The target was an SCP domain-containing protein from Salipiger.

Target sequence: MAAGCAVSTSTPEVASQGKSQGNLRLAAAPAPSVSLNDFRTANGRQALKRSPRLQAAAEAHARDMARMGRMTHRGSNGSEVSDRVLQQGYRFGRVAENIAETGRGPDRVMDLWINSPSHRRNMLIKDVTHYGMARNGDYYALVVARRR

Starting binder sequence: MKIKRIRFEGEVYYYDEENDVLYFSYTDEDGDKLSSYERGLDKLTDSELRELGFVYNPEEDVWEEQ

In silico complex, binder last:
Amino acid sequence: MAAGCAVSTSTPEVASQGKSQGNLRLAAAPAPSVSLNDFRTANGRQALKRSPRLQAAAEAHARDMARMGRMTHRGSNGSEVSDRVLQQGYRFGRVAENIAETGRGPDRVMDLWINSPSHRRNMLIKDVTHYGMARNGDYYALVVARRR
Amino acid sequence: MKIKRIRFEGEVYYYDEENDVLYFSYTDEDGDKLSSYERGLDKLTDSELRELGFVYNPEEDVWEEQ
């Protein structure tokens, strides 16, 4: 147990205090470098565990979108995310997917998702426990889910 | 098959009641594209939407957040 000489080299706890832009907490979050779990815990949610099965589903779909050359939830074989996670052996009770197409890299994707109510809602679902997240070229897929 | 349209925080979601799927798709002004999809156990019946504070607008055929 560390004594009262705790390390003082860490950055200030209130990172957003020095620049008030009149924004709500969402706009002040460092979205470009923020991980899913950092965003979840900052918003009072439990961190998710990465699932190899959800990861495989996300990777396959990101690859499929890149091969198709378009962003869509429907896979080239007609599958939806629910079908894809079941195909990997993940029996979901709840499943959600965020996808994106951008040439500006993964920090841009997190920013876009966090600032979109529907995408932010999926990132903050209370009762999911697992995730998978993948990129292939300009195509991105995040899958979050809870087992049945 | 009926698709409900639900306006929430400035976005219009599409809810496929038969399959219990909620989705949204958007292309921003820079041409970046986003889409979200959820399938879960929570049904969004007319009664549930009213309990959540939505009011049906028959002229636009959309459930609107108050």
């Amino acid at each position: 147990m560390a004594a009262g000489c705790a390390v003082s080299t860490s950055t200030p706890e209130v990172a957003s205090q020095g620049k008030s832009q009149g924004n709500l907490r969402l706009a002040a979050a460092p979205a470009p470098s923020v991980s899913l779990n950092d965003f979840r815990t900052a918003n009072g949610r439990q961190a998710l565990k990465r699932s190899p099965r959800l990861q495989a589903a996300a990777e396959a779909h990101a690859r499929d979108m890149a091969r198709m050359g378009r962003m869509t939830h429907r896979g080239s074989n007609g599958s939806e995310v629910s079908d894809r996670v079941l195909q990997q052996g993940y029996r979901f009770g709840r499943v959600a997917e965020n996808i994106a197409e951008t040439g500006r890299g993964p920090d841009r994707v997190m920013d876009l998702w966090i600032n979109s109510p529907s995408h932010r809602r999926n990132m903050l679902i209370k009762d999911v426990t697992h995730y998978g997240m993948a990129r292939n070229g300009d195509y991105y897929a995040l899958v979050v889910a809870r087992r049945r | 098959m009926k698709i409900k349209r639900i306006r929430f925080e400035g976005e219009v979601y599409y809810y496929d009641e038969e399959n219990d799927v909620l989705y949204f798709s958007y292309t921003d002004e820079d041409g970046d594209k986003l889409s979200s999809y959820e399938r879960g156990l929570d049904k969004l019946t007319d009664s549930e939407l009213r309990e959540l504070g939505f009011v049906y607008n028959p002229e636009e055929d959309v459930w609107e957040e108050q």

All structures and changes in binding described here were predicted, not measured.

## Variant 1: positions 32 and 36

Changing binder Asp32 to Glu and Ser36 to Lys was predicted to weaken binding, so the starting design remained the parent. Asp32 had formed salt bridges with target Arg104 and Arg108, while Ser36 had nestled against target Ser118 and His119. The variant could not be placed reliably on the target. Longer side chains may have fitted poorly along this fourth binder strand, but neither mutation was tested alone.

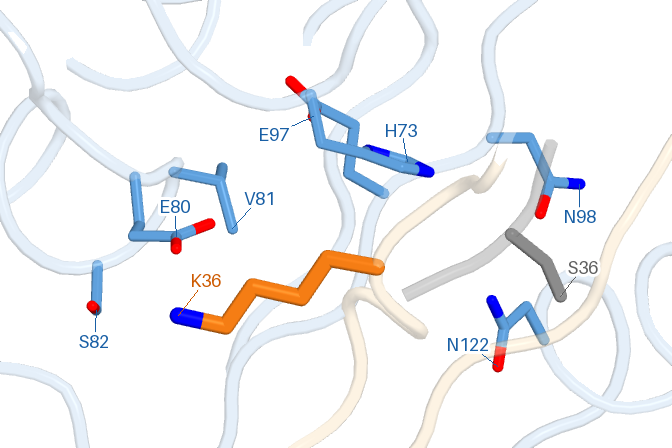
Ser36 to Lys, overlaid on the parent's pose near target His73, Glu97 and Asn122, with the old side chain gray, the new one orange and target residues blue. In every panel, a dashed line is a polar contact in that particular model; the discussion ignores those that don't recur across predictions.

## Variant 2: position 30

Asp30 to Gln, in a binder loop, was predicted to be tolerated but was not kept. Salt bridges to target Arg104 and Arg108 gave way to a hydrogen bond with Arg108, and the binder shifted. A negative charge here appeared dispensable.

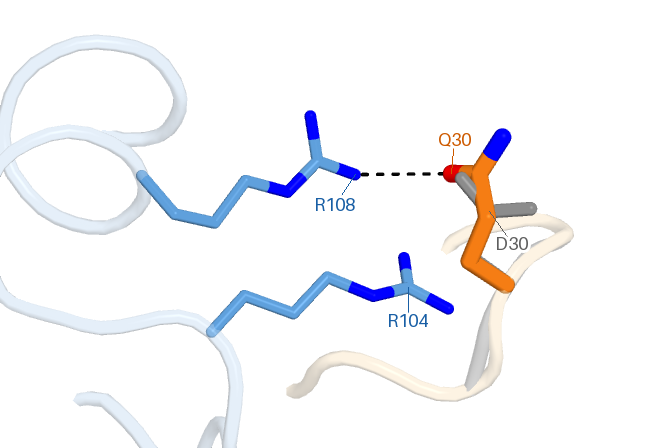
Asp30 to Gln beside target Arg104 and Arg108.

## Variant 3: positions 30 and 35

With Asp30 to Lys and Ser35 to Ala, the binder ranked about level with the parent, which was retained. Lys30 put a positive charge near target Arg108. Ala35 lost serine's hydrogen bond to target His73 but preserved the backbone bonds to target Ile99 and His119, suggesting that the main chain mattered more here than the hydroxyl.

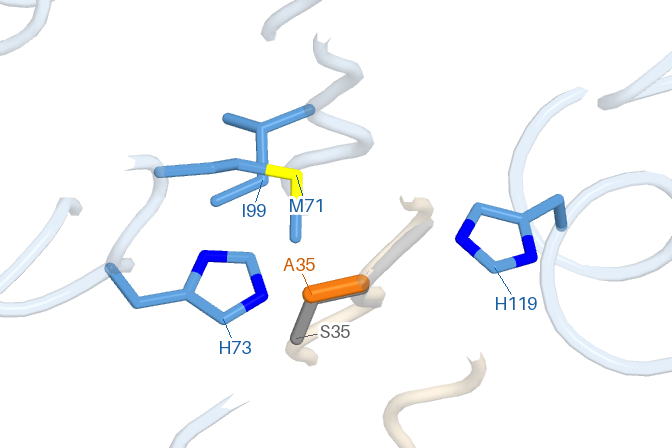
Ser35 to Ala near target His73, Ile99 and His119, with the parent overlaid on the new pose.

## Variant 4: position 38

Glu38 to Leu, in the binder's fourth strand, was expected to enhance affinity and was carried forward. Glutamate had formed salt bridges with target Arg94 and Arg121. Leucine instead lay against Arg94 and kept the contact with target Ala96, while the backbone of binder Gly40 gained a hydrogen bond to Arg94. Nonpolar contact with the arginine's long side chain, together with that bond, may have outweighed the lost charge pairing.

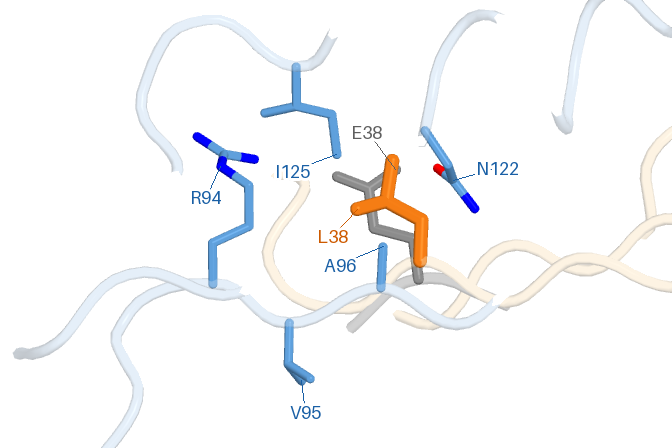
Glu38 to Leu near target Arg94 and Ala96, with the parent overlaid on the new pose.

## Variant 5: position 39

Binder Arg39 to Pro ranked far lower than the new parent and was set aside. Arg39 had rested against target Phe92 and shared a backbone hydrogen bond with target Val95. No dependable bound structure emerged, so the contacts did not establish why proline fared badly in this particular sequence.

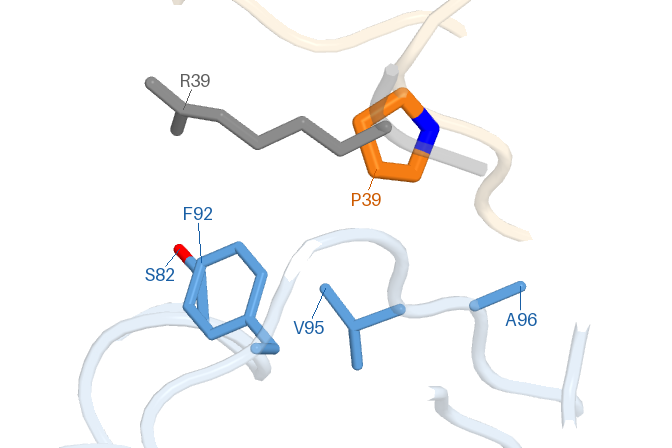
Arg39 to Pro near target Phe92 and Val95.

## Variant 6: positions 28 and 37

Binder Asp28 to Ile with Tyr37 to Gln was predicted to be very damaging and was dropped. Asp28, in the third strand, had paired with target Arg108. Tyr37, in the fourth, had lain against target His73, Glu80 and Val81 and hydrogen-bonded to Glu80 and Ser82. The variant's placement was uncertain, and losing the charge, the ring or both could have been responsible.

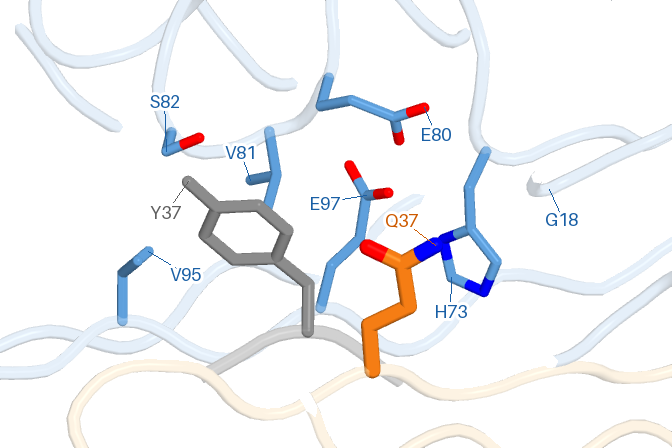
Tyr37 to Gln among target His73, Glu80, Val81 and Ser82.

## Variant 7: position 36

Binder Ser36 to Arg was expected to reduce affinity, leaving the parent unchanged. Serine had hydrogen-bonded to target Ser118, and its backbone to target His73 and His119. The variant yielded no trustworthy complex. As with the earlier lysine, a long, charged side chain probably suited this close approach poorly.

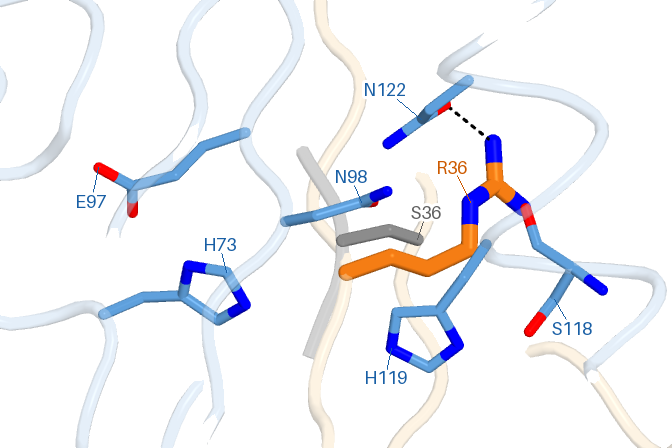
Ser36 to Arg near target His73, Ser118 and His119.

## Variant 8: position 37

Mutating binder Tyr37 to Arg was predicted to weaken binding greatly, and the parent stood. No convincing binding mode was found, although arginine could in principle pair with target Glu80. The surface around target His73 and Val81 seemed to prefer tyrosine's flat ring, which may also have steadied the backbone pairing with target Glu97.

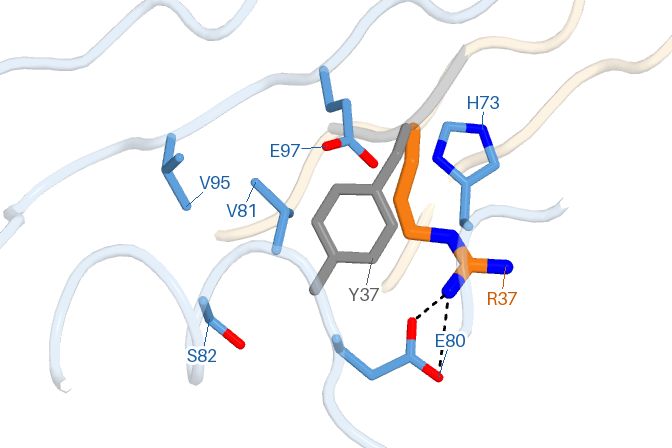
Tyr37 to Arg among target His73, Glu80, Val81 and Glu97.

## Variant 9: position 26

Tyr26 to Ala, in the binder's third strand, ranked higher, and the variant became the parent. Neither side chain made a persistent contact with the target, so the contacts did not explain the gain. An indirect effect on the binder's own shape was possible.

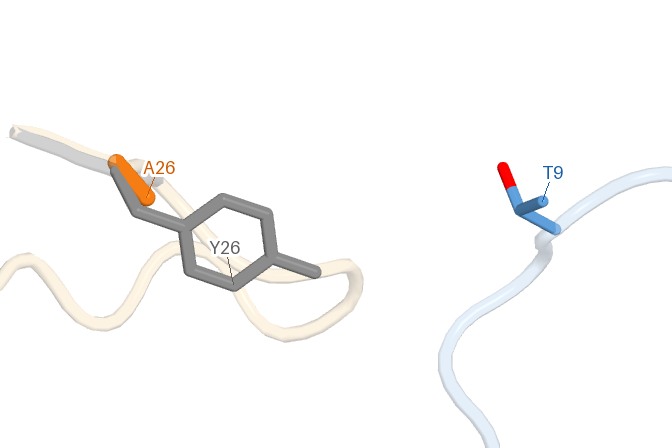
Tyr26 to Ala, shown with target Thr9.

## Variant 10: positions 8 and 24

Together, binder Phe8 to Trp and Phe24 to Arg were expected to hurt, and neither was kept. Trp8, in the first strand, touched target Arg121 as phenylalanine had. Arg24, in the third, still met target Ser118 but no longer His119. Hydrogen bonds from binder Glu11 to target Ser116 and from the binder's Ser36 backbone to target His73 also disappeared. These losses pointed toward position 24 without clearing Trp8.

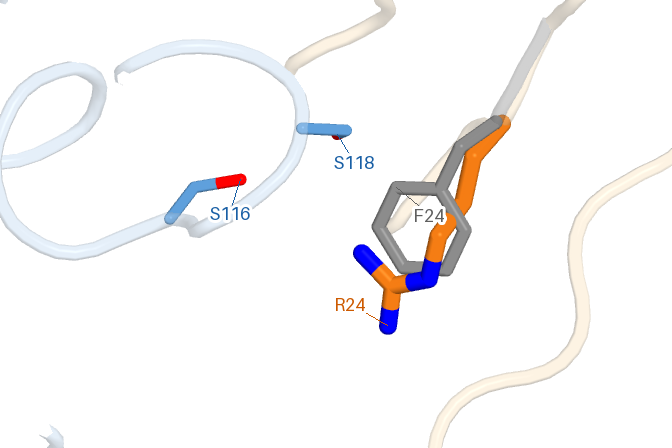
Phe24 to Arg near target Ser116 and Ser118, with the parent overlaid on the new pose.

## Variant 11: positions 24 and 34

The binder carrying Phe24 to Thr and Leu34 to Phe ranked far lower and was discarded. Thr24 gained a hydrogen bond to target Ser118 but lost touch with His119. Leu34 had fitted against target Leu112, Trp113 and His119, whereas Phe34 lost Trp113 and reached target Ala100 and Ser116. The larger ring may have sat poorly in that largely nonpolar patch, though the mutations' effects could not be separated.

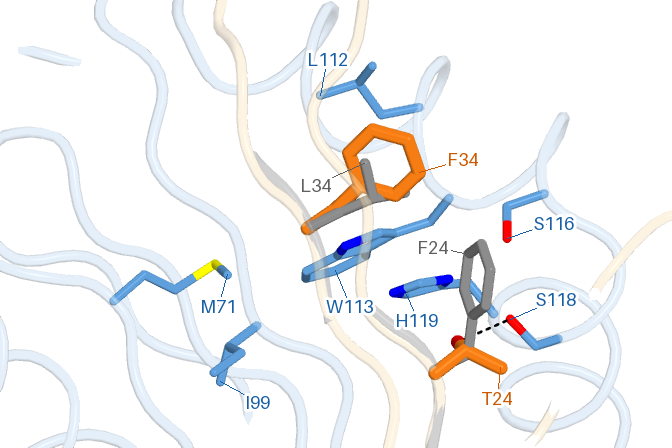
Leu34 to Phe and Phe24 to Thr near target Leu112, Trp113, Ser118 and His119.

## Variant 12: position 39

Binder Arg39 to Pro, now made in the parent containing Ala26, was predicted to strengthen binding greatly and was adopted. Arginine's contacts with target Ser82 and Phe92 and its backbone bond to target Val95 were lost. Proline leaned on Val95, and its backbone hydrogen-bonded to target Arg94. The backbone bond to target His73 moved from binder Ser36 to Ser35, and binder Leu38 lost contact with target Arg94 and Ala96.

Only Tyr26 to Ala distinguished this parent from the one in which proline had ranked far lower. Proline restricts backbone shape, and removing the tyrosine may have let the strand accommodate it, although the contacts did not show how.

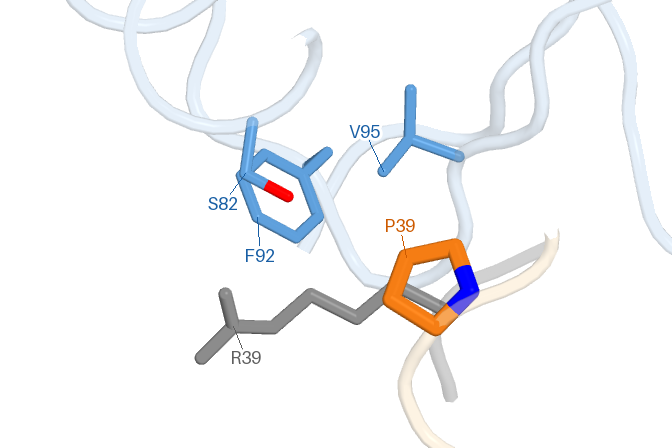
Arg39 to Pro beside target Ser82, Phe92 and Val95.

## Variant 13: positions 12 and 40

Binder Val12 to Thr and Gly40 to Met were jointly predicted to be advantageous, and both entered the parent. Position 12, in the second strand, had no lasting target contact before or after. Met40 only grazed target Arg94 and lacked glycine's backbone bond to it, but neighboring binder Leu41 now settled against that arginine. A rearranged loop may have helped, though neither mutation could be credited alone.

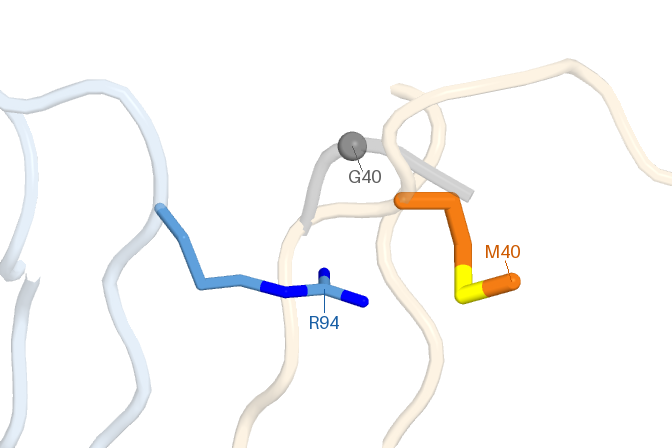
Gly40 to Met beside target Arg94.

## Variant 14: positions 24 and 40

Changing binder Phe24 to Ile and Met40 to Ile was expected to reduce affinity sharply, so the parent stayed. Where Phe24 had rested on target Ser118, Ile24 merely brushed Ser118 and His119, and Ile40 held no regular target contact. Binder Tyr13, Ser35 and Pro39 lost hydrogen bonds to target Ser118, His73 and Arg94, respectively, though Ser35 gained contact with target Met71. Isoleucine branches close to the backbone and could have disturbed either site.

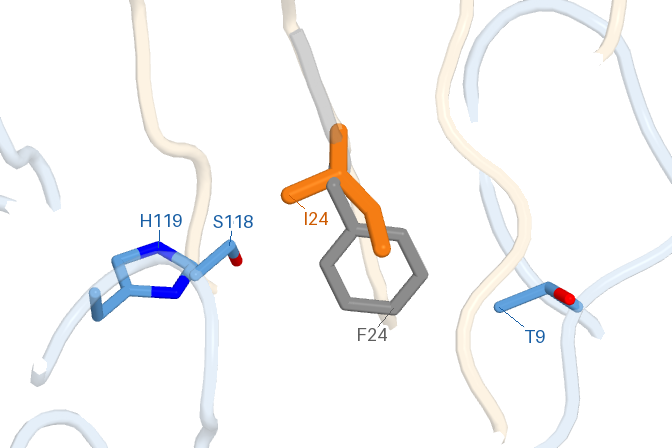
Phe24 to Ile near target Ser118 and His119, with the parent overlaid on the new pose.

## Variant 15: position 33

Binder Lys33 to Met left predicted affinity essentially unchanged and was not adopted. Methionine preserved the contacts with target Met71 and Glu101, including the backbone pairing with Glu101. A long side chain apparently sufficed without the charge.

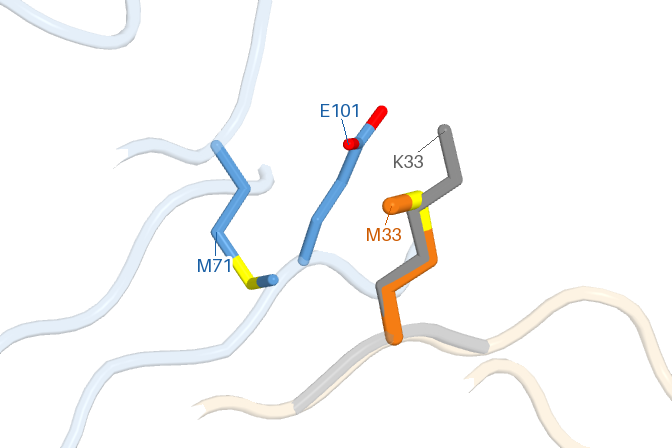
Lys33 to Met beside target Met71 and Glu101.

## Variant 16: positions 23 and 28

Tyr23 to Thr and Asp28 to Asn, both in the binder's third strand, were predicted to be tolerated, without displacing the parent. Neither residue at position 23 consistently engaged the target. Asn28 gave up the salt bridge to target Arg108 and only skimmed Arg108 and Leu112. That bridge therefore seemed optional, making Tyr37 to Gln the likelier cause of the loss in variant 6.

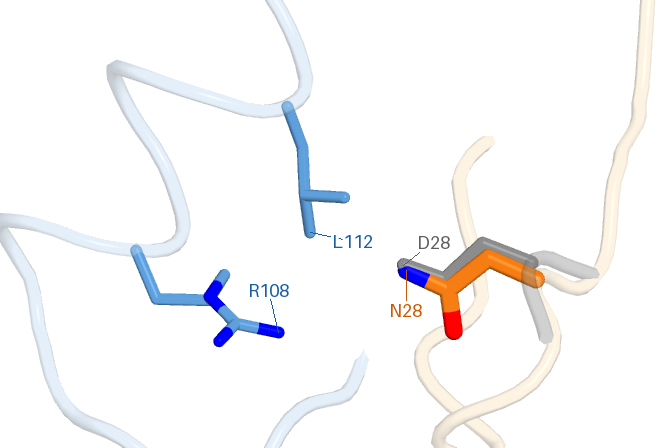
Asp28 to Asn near target Arg108 and Leu112.

## Variant 17: positions 9 and 34

Binder Glu9 to Asp with Leu34 to Pro was expected to hurt severely and was rejected. Glu9, in a loop, had touched target Pro117, and Leu34 had occupied the patch at target Leu112 and Trp113. The complex could not be modelled with confidence. Proline may have both removed that contact and distorted the strand between paired neighbors, although Asp9 could have contributed.

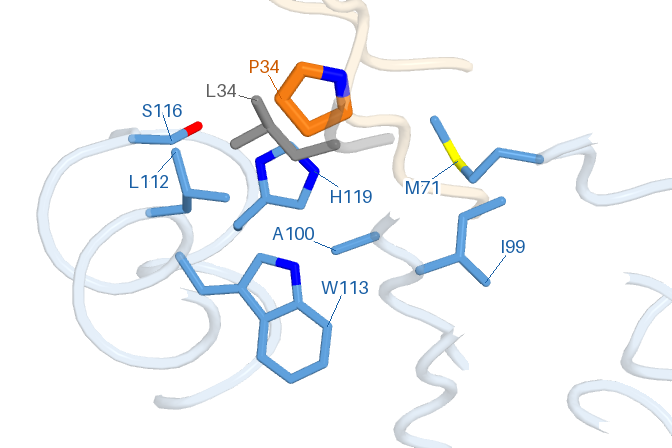
Leu34 to Pro among target Ile99, Leu112, Trp113 and His119.

## Variant 18: positions 32 and 36

Combining binder Asp32 to Asn and Ser36 to Asp was predicted to be highly damaging, and the parent was retained. No reliable bound arrangement emerged. Asn32 removed the charge that had paired with target Arg104 and Arg108, while Asp36 added one at serine's close contact with target Ser118 and His119. Either could have accounted for the loss.

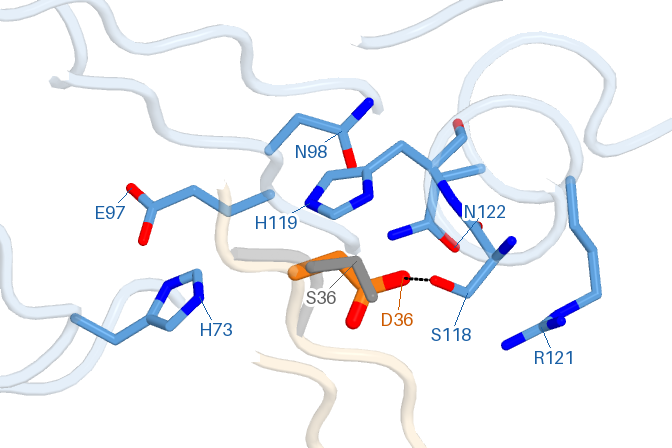
Ser36 to Asp near target Glu97, Ser118 and His119.

## The final design

Variant 13 was the best design and ranked far higher than the start. It carried Val12 to Thr, Tyr26 to Ala, Glu38 to Leu, Arg39 to Pro and Gly40 to Met, and its interface was predicted with confidence.

Final binder sequence: MKIKRIRFEGETYYYDEENDVLYFSATDEDGDKLSSYLPMLDKLTDSELRELGFVYNPEEDVWEEQ

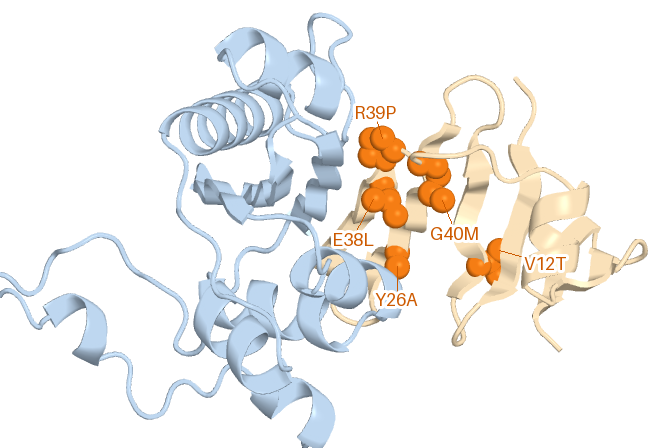
The final complex, with the target pale blue, the binder pale orange and side chains that differ from the start as orange spheres.

## What the predictions favored

The modelled interface centered on the binder's fourth strand, where the backbones of residues 33, 35 and 37 paired with target Glu101, Ile99 and Glu97. Along it, the predictions favored small, polar Ser36 beside target Ser118 and His119, and aromatic Tyr37 against target His73, Glu80 and Val81. They also favored keeping the binder's short, acidic Asp32 near target Arg104 and Arg108, aliphatic Leu34 against target Leu112 and Trp113, and aromatic Phe24 on target Ser118, though that evidence came only from paired mutations. Binder Glu11 and Tyr13 also hydrogen-bonded to Ser118 but were never varied.

Around target Arg94 and Val95, the higher-ranking binders presented nonpolar Leu38, Pro39 and Leu41, with proline favored only once Ala26 was present. Charge appeared optional at binder positions 28, 30 and 33, as did the hydroxyl at 35. The predictions argued against large or charged residues at binder position 36, loss of the ring at 24 or 37, phenylalanine or proline at 34, and Pro39 alongside Tyr26.